Q: The target is the RCK C-terminal domain-containing protein from Archaeoglobus fulgidus.

Target sequence: MEILNMAIDLSGVGTKYEIDTPDGKVAVVFLDTGKIQLYILEKSCGKPCCVTLTAEEARRVASVLSGSILEREEEGMELSLPGLAELRIAVHTYTVPKRLSGKSIGELGIRSKTGATVIAVLKKEKTIISPSPETVLEPGDKVVVIGEKHQIENFEKFLRD

Starting minibinder: NNLSFKKVSQEALDVIDEVVEMVKDGKSAEELRKVAEDAADYFSESETILITAVVTFLIRRNQ

This is the structural model for those sequences.
């Protein structure tokens, strides 16, 4: 392997961590700018591949790697309701993780724990709008959730835990 | 079951604006729910869910 990987060890620019694997190396560089570089060098490859991630993107990669996956659809919506105290709300769709499956919305205590409202449950063959607290979440279901930013953030933490 | 909020019509957004004005005018929760209930007759599933979500959120916030 080329010693050139030492060049990404620019201590004046950030902090680098390396992980050796049987198939190559993974390196992570925490840049002073707040961005993160991810390097992958496979043994059969002469040069590492690199991507630069925002802090948010790095957190998503870490969640997948650790098995703490939050599956949020990219197609959420944010609404500004001027005239109602500058209220901003978001609507997002999430895949129900297996650990929450088999429980009803009421048993999970989503509203009381997070403040967010489950407005729809998307099942394979049907959509349940305004689901009752007795509605049971099953593997593969998706939930549509509405709330203010902090309520959505709390809901996302609830899904991860 | 594919749900997308990227294709929400201006007509649906106009309904949401109307709901906001109804709240400012002191309309009842029943009047607001009626808007959401009627939405399925005129709008896509995604738009109906969005309108219903806004109505439900605002009713609960005002309680």
């Amino acid at each position: 392997m080329e010693i050139l990987n030492m060049a990404i060890d620019l201590s004046g620019v950030g902090t680098k961590y390396e992980i050796d694997t049987p198939d190559g190396k993974v390196a992570v560089v925490f840049l002073d700018t707040g961005k993160i570089q991810l390097y992958i060098l496979e043994k059969s490859c002469g040069k590492p591949c690199c991507v630069t991630l925002t802090a948010e993107e790095a957190r998503r990669v870490a969640s997948v790697l650790s098995g703490s996956i939050l599956e949020r659809e990219e197609e959420g919506m944010e609404l500004s309701l001027p005239g109602l105290a500058e209220l901003r709300i978001a609507v997002h769709t999430y895949t129900v993780p297996k650990r929450l499956s088999g429980k009803s919305i009421g048993e999970l205590g989503i509203r009381s724990k997070t403040g967010a409202t489950v407005i729809a449950v998307l099942k394979k063959e049907k959509t349940i709008i305004s689901p009752s607290p007795e509605t049971v979440l099953e593997p593969g279901d998706k939930v549509v959730v509405i709330g203010e930013k902090h309520q959505i953030e709390n809901f996302e933490k609830f899904l991860r835990d | 079951n594919n749900l997308s909020f990227k294709k929400v019509s201006q007509e649906a957004l106009d309904v949401i604006d109307e709901v906001v004005e109804m709240v400012k005018d002191g309309k009842s929760a029943e009047e607001l729910r009626k808007v959401a209930e009627d939405a399925a007759d005129y709008f896509s599933e995604s738009e109906t869910i969005l309108i219903t979500a806004v109505v439900t959120f605002l009713i609960r916030r005002n309680q």

A: All structures and binding effects discussed here are computed predictions, not measurements.

Q: The first candidate makes the binder substitutions S4->L, E45->R and R60->W. What happens?

A: It is predicted to bind much more weakly. In the starting binder, loop residue S4 hydrogen bonds to target E75, while E45 and R60 in helix 3 bond to target T127 and T117. The candidate cannot be placed reliably, so loss of these polar links is only a possible cause. The start remains the parent sequence.

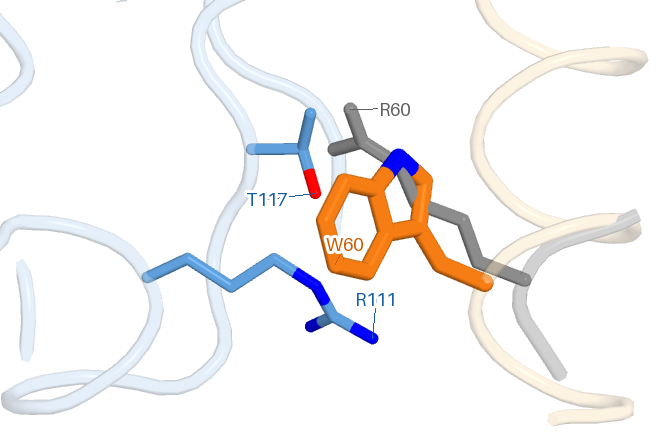
Binder R60->W is shown near target R111 and T117, with the old side chain gray, the new one orange and target residues blue. Only one of the repeated predictions is pictured each time, with dashes for its possible hydrogen bonds; a bond that most other predictions lack is treated as absent in the text.

Q: What about I49->L, R60->P and R61->K, all in helix 3?

A: Predicted affinity is far lower. L49 keeps the old contacts with target A120, I129 and V144, but P60 loses its hold, and K61 leaves target L87 for the similarly charged R111. Binder T52 and T56 also lose target I119. Proline lacks the backbone NH that helices use, so it may distort this end.

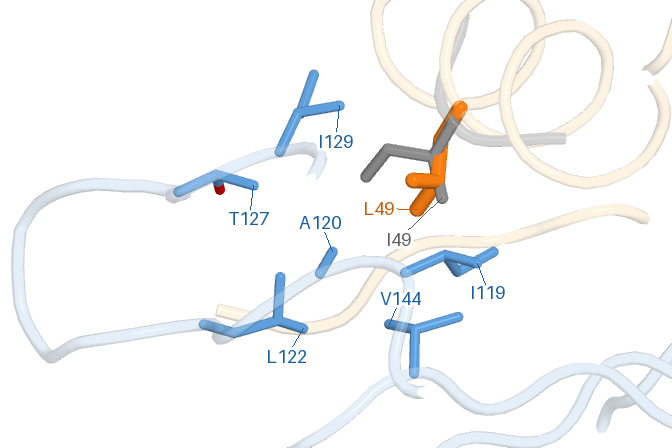
Binder I49->L appears with target I119, A120, I129 and V144.

Q: And L3->I, I49->M and L58->N?

A: This is expected to be a much weaker binder. All three original residues meet hydrophobic target side chains: L3 meets L122, I49 meets A120, I129 and V144, and L58 meets L81 and L84. Polar asparagine seems a poor partner for two leucines, but there is no dependable structure to show what fails.

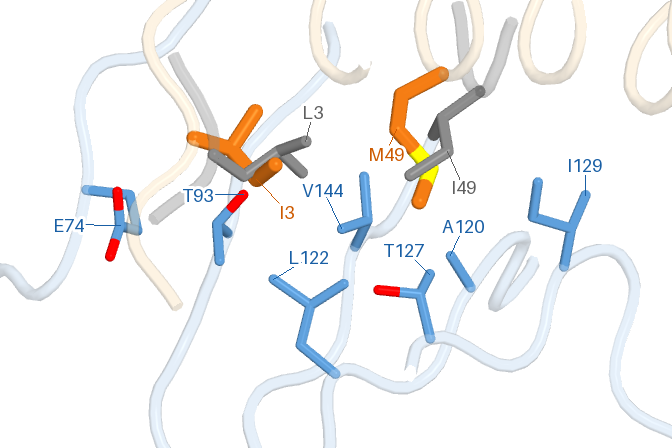
Binder I49->M and L3->I are drawn with target A120, L122, I129 and V144.

Q: How do L50->F and R60->K fare?

A: The predicted effect is negative. In helix 3, F50 touches the same target residues as leucine, M77, L79 and V91, so its extra bulk finds no new partner. K60 keeps a positive charge beside target R111 and loses the hydrogen bond to T117. Either substitution could be responsible.

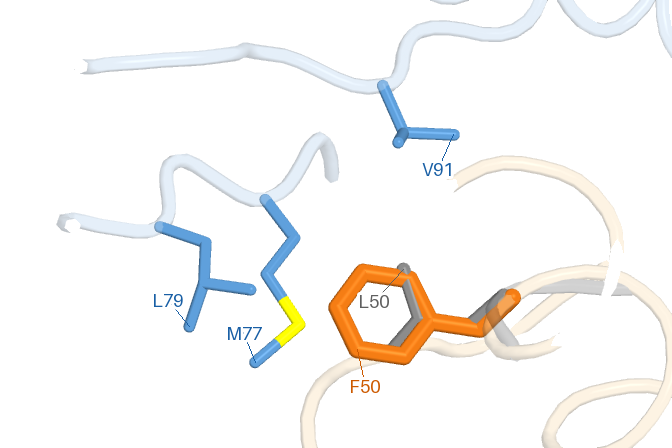
Binder L50->F is shown with target M77, L79 and V91.

Q: What comes of N1->T, V8->G and R60->K?

A: Predicted affinity falls sharply. The binder's N1 hydrogen bonds to target T127 and the backbone of K123 and K126, whereas threonine only grazes that region. G8 gives up most of valine's contact with target M77 and may loosen the binder's N-terminal loop. K60 again leaves a like charge near target R111.

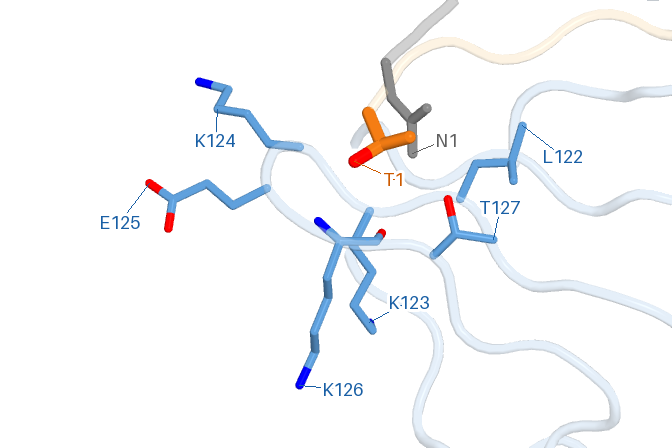
Binder N1->T appears beside target K123, K126 and T127.

Q: Suppose the substitutions are N1->D and L58->F?

A: That candidate is predicted to bind more weakly. F58 in helix 3 keeps target L81 and L84 and adds L87 and I89, but D1 loses asparagine's hydrogen bonds. The loss may outweigh the wider hydrophobic contact, though neither substitution is seen alone.

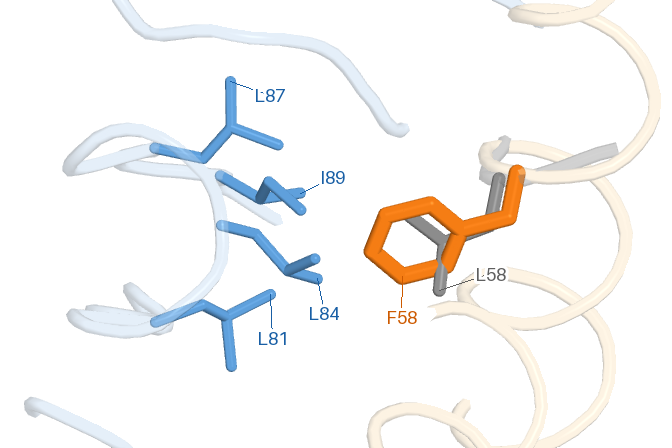
Binder L58->F is shown with target L81, L84, L87 and I89, the old binder overlaid on the new pose.

Q: What do N1->W and R60->Y do?

A: They lower predicted affinity, so the start is still the parent sequence. Y60 rests against target R111 and T117 without arginine's positive charge. W1, however, only skims target T127 and K142, and its missing hydrogen bonds may cancel any benefit from relieving charge repulsion.

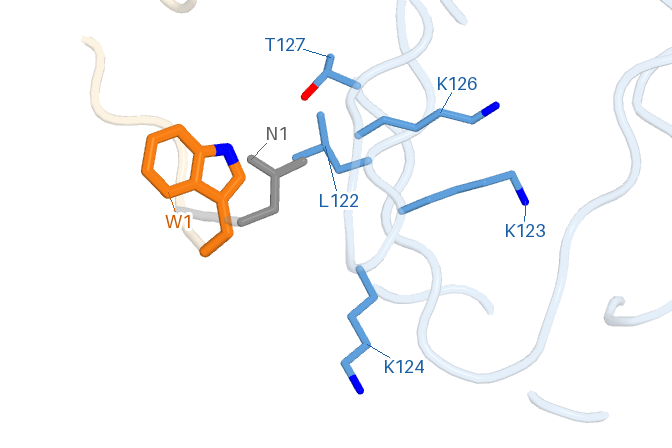
Binder N1->W is drawn near target L122, K123, K126 and T127.

Q: How about N2->H with R33->Y?

A: This candidate is predicted to bind more tightly and becomes the parent sequence. N2 has no stable partner, while H2 hydrogen bonds to target E73, and binder N1 gains a backbone hydrogen bond to target K142. Position 33 in helix 2 has no steady contact before or after. The loop is therefore the likelier source of the gain, although an indirect effect of Y33 is possible.

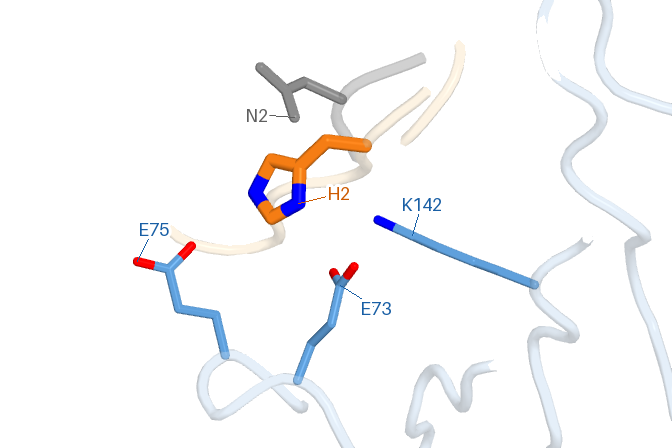
Binder N2->H appears with target E73, E75 and K142.

Q: On that parent sequence, what follows from H2->N, L13->F and V23->A?

A: A weaker binder is expected. Restoring N2 trades the bond to target E73 for one to K142. In helix 1, F13 meets target M77 more fully than leucine does, but A23 loses valine's faint touch on target L84. Binder L58 also parts from target L81 and L84, which may contribute.

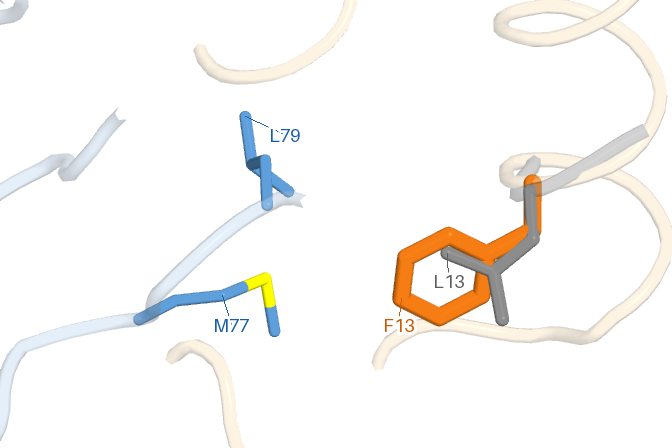
Binder L13->F is shown beside target M77 and L79.

Q: And K6->S with F57->H?

A: Predicted affinity is about the same, and the parent sequence stays. S6 loses lysine's salt bridge to target E75. H57 gives up phenylalanine's contacts with target L87, I89 and I146 but hydrogen bonds to E148, which also gains a salt bridge from binder R61. The new polar links plausibly offset the losses.

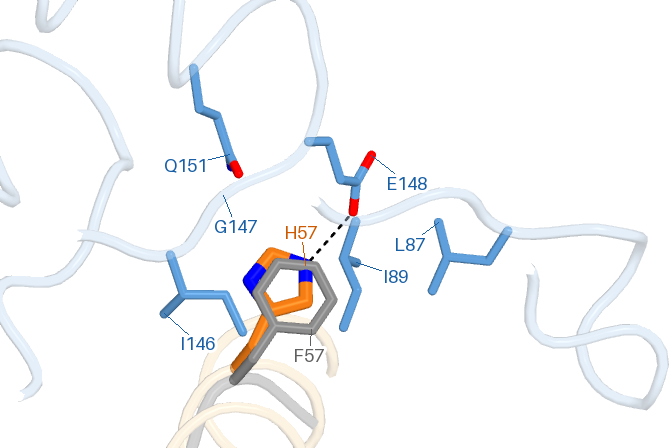
Binder F57->H is drawn with target L87, I89, I146, G147 and E148.

Q: What is the result of E45->W, T52->V and V54->L in helix 3?

A: The predicted effect is strongly negative. W45 lies against target T127 and I129 but lacks glutamate's hydrogen bond to T127. V52 keeps target I129 and loses I119, while position 54 stays peripheral. Binder I49, T56 and L58 lose target A120, I119 and L81, respectively, suggesting that the helix sits less snugly despite being more hydrophobic.

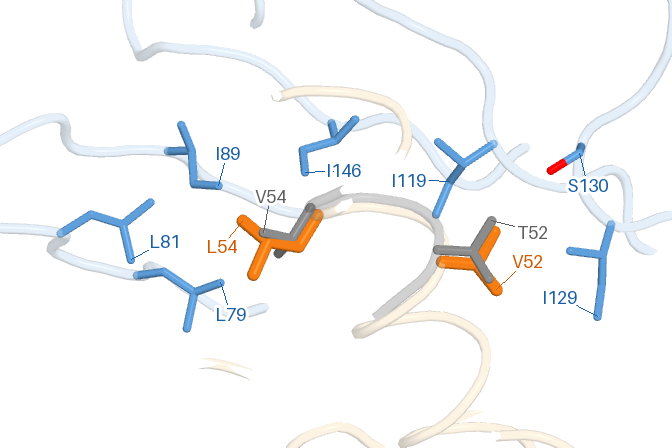
Binder T52->V and V54->L appear with target L81, I89, I119, I129 and I146.

Q: What about L3->V, V20->A and R60->L?

A: Predicted affinity is higher, and all three substitutions enter the parent sequence. L60 keeps contact with target R111 and forms a backbone hydrogen bond to it, plausibly benefiting from having no positive charge. V3 retains target L122, while A20 keeps target L84 but not L81. Binder I16, V23 and L50 gain target L79, L84 and V91, respectively, although binder V8 loses target M77 and binder E45 loses its bond to target T127. Smaller side chains may let the binder settle closer, but the credit cannot be divided.

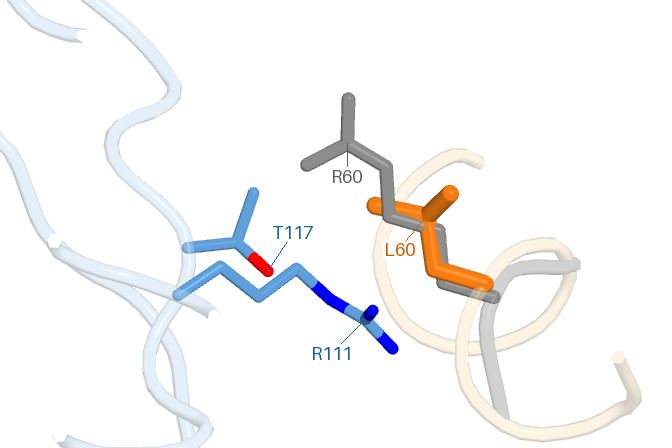
Binder R60->L is shown with target R111 and T117.

Q: From there, how do F5->K and L60->A fare?

A: The candidate is predicted to bind far more weakly. Loop residue F5 covers target M77 and V91, whereas lysine keeps only M77 and brings charge to a hydrophobic patch. Nearby, binder V3 shifts from target L122 to M77 and V91, and binder N1 loses its bonds to the target backbone. A60 retains the backbone bond to target R111 but no longer nestles against it. Both sites may suffer from lost nonpolar contact.

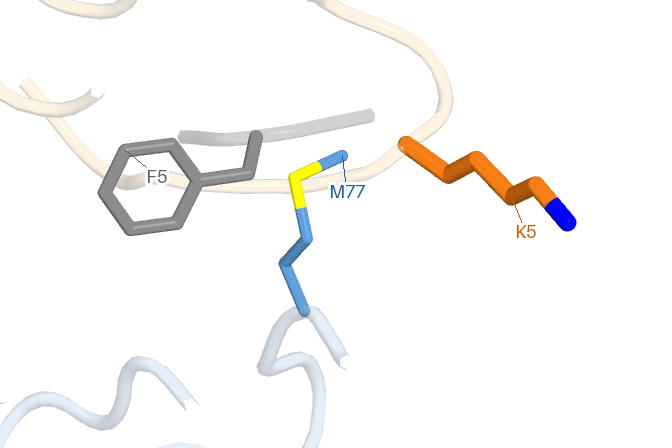
Binder F5->K appears with target M77, the old binder overlaid on the new pose.

Q: What happens with F5->L, K6->M and E45->N?

A: Predicted affinity is much lower. L5 makes a backbone hydrogen bond to target E75 instead of covering M77 and V91. M6 loses the salt bridge to target E75, and N45 loses an already faint contact with target T127. Hydrophobicity alone may not replace the ring at position 5, though the lost salt bridge complicates that reading.

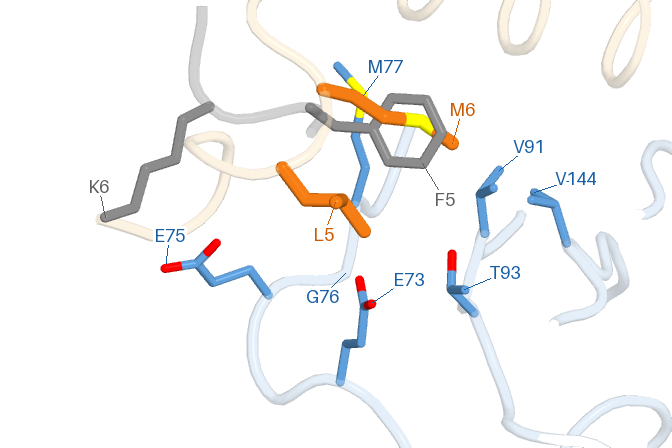
Binder F5->L and K6->M are drawn with target E75, M77 and V91.

Q: And A20->W with K24->F in helix 1?

A: A much weaker binder is expected. W20 leaves target L84 for L81, P82 and L87 and hydrogen bonds to the P82 backbone. F24 loses lysine's contact with target G83. Binder V23 and L58 both lose target L84, and binder S4 loses its bond to target E75. The large ring may make its own contacts at its neighbours' expense.

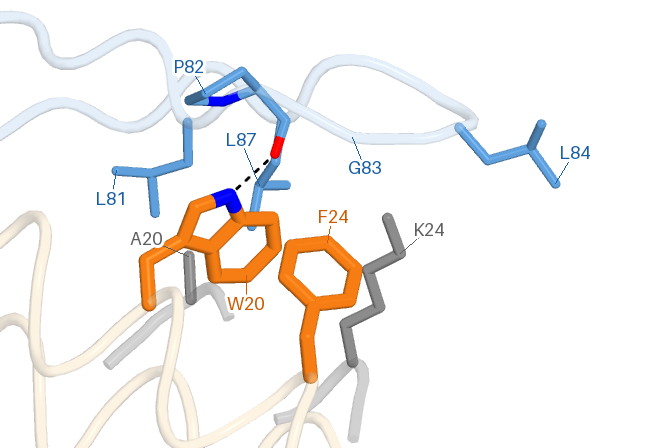
Binder A20->W and K24->F appear with target L81, P82, G83, L84 and L87.

Q: How do K24->R, I49->W and A53->I turn out?

A: Their predicted effect is large and negative. In the parent sequence, K24 touches target G83, I49 meets target A120 and I129, and A53 fits against target I119 and I146. No trustworthy arrangement emerges for the candidate, so crowding under helix 3 is a reasonable but unconfirmed explanation.

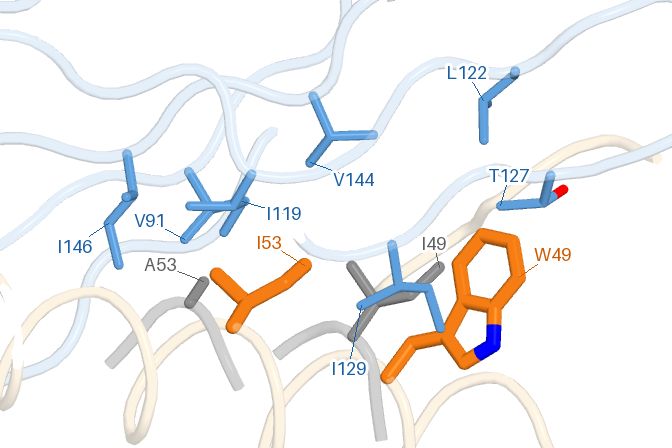
Binder I49->W and A53->I are shown with target I119, I129, V144 and I146.

Q: What about L13->N and I16->F in helix 1?

A: This candidate is predicted to bind more weakly, leaving the parent sequence unchanged. N13 loses leucine's light contact with target M77 and L79, while F16 meets target L79 as isoleucine does. Some contacts appear elsewhere, including binder D17 with target P82, but binder A20, V23 and L58 all lose target L84, which may matter more.

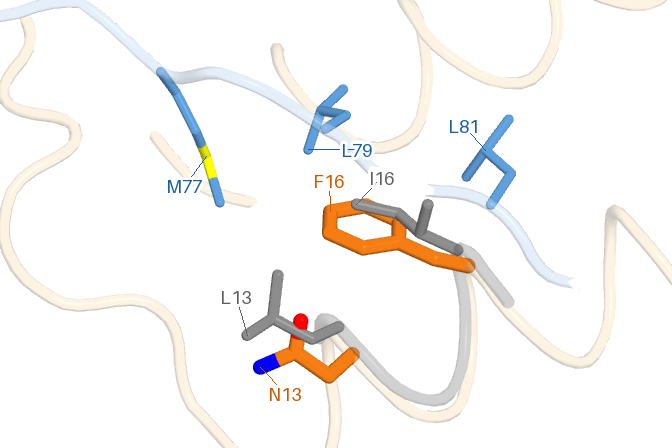
Binder I16->F and L13->N are drawn with target M77, L79 and L81.

Q: Which design is best overall?

A: It is the one carrying N2->H, L3->V, V20->A, R33->Y and R60->L. It has a confidently modelled interface and is predicted to bind much more tightly than the start.

Final sequence: NHVSFKKVSQEALDVIDEVAEMVKDGKSAEELYKVAEDAADYFSESETILITAVVTFLILRNQ

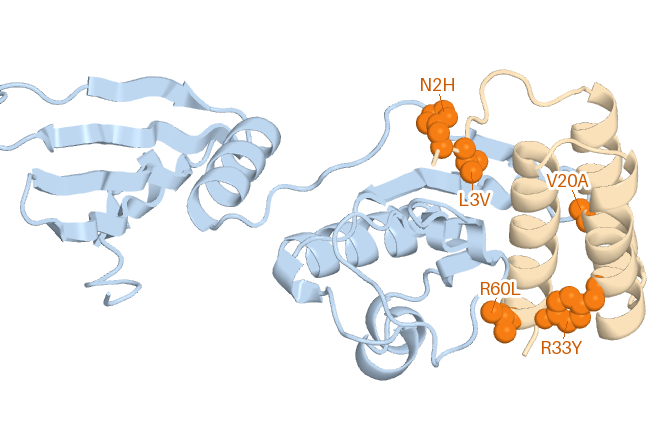
The whole final complex shows the target in pale blue and the binder in pale orange, with side chains that differ from the start as orange spheres.

Q: What does this target want from a binder?

A: The predictions favor a closely fitted hydrophobic face with polar links at its edges. Since every candidate combines substitutions, preferences at single positions are inferences.

In the binder's N-terminal loop, they favor N1 bonding to target K123, K126 and T127, histidine at position 2 near target E73, and aromatic F5 over target M77 and V91. Binder S4 and K6 pair with target E75.

Along helix 3, binder I49, T52, A53 and T56 provide small to medium side chains for the target strands carrying I119, A120, I129 and I146, and binder L50 covers target M77 and V91. Position 57 accepts phenylalanine, or histidine alongside S6. Uncharged L60 appears to suit target R111, and positive R61 complements target E148. Binder A20, V23 and L58 gather around target L84, a contact that several candidates with lower predicted affinity disrupt.

The predictions argue against bulky replacements at binder positions 20, 49 and 53, proline in helix 3, positive charge facing target R111, and giving up the hydrogen bonds of N1 or the ring of F5.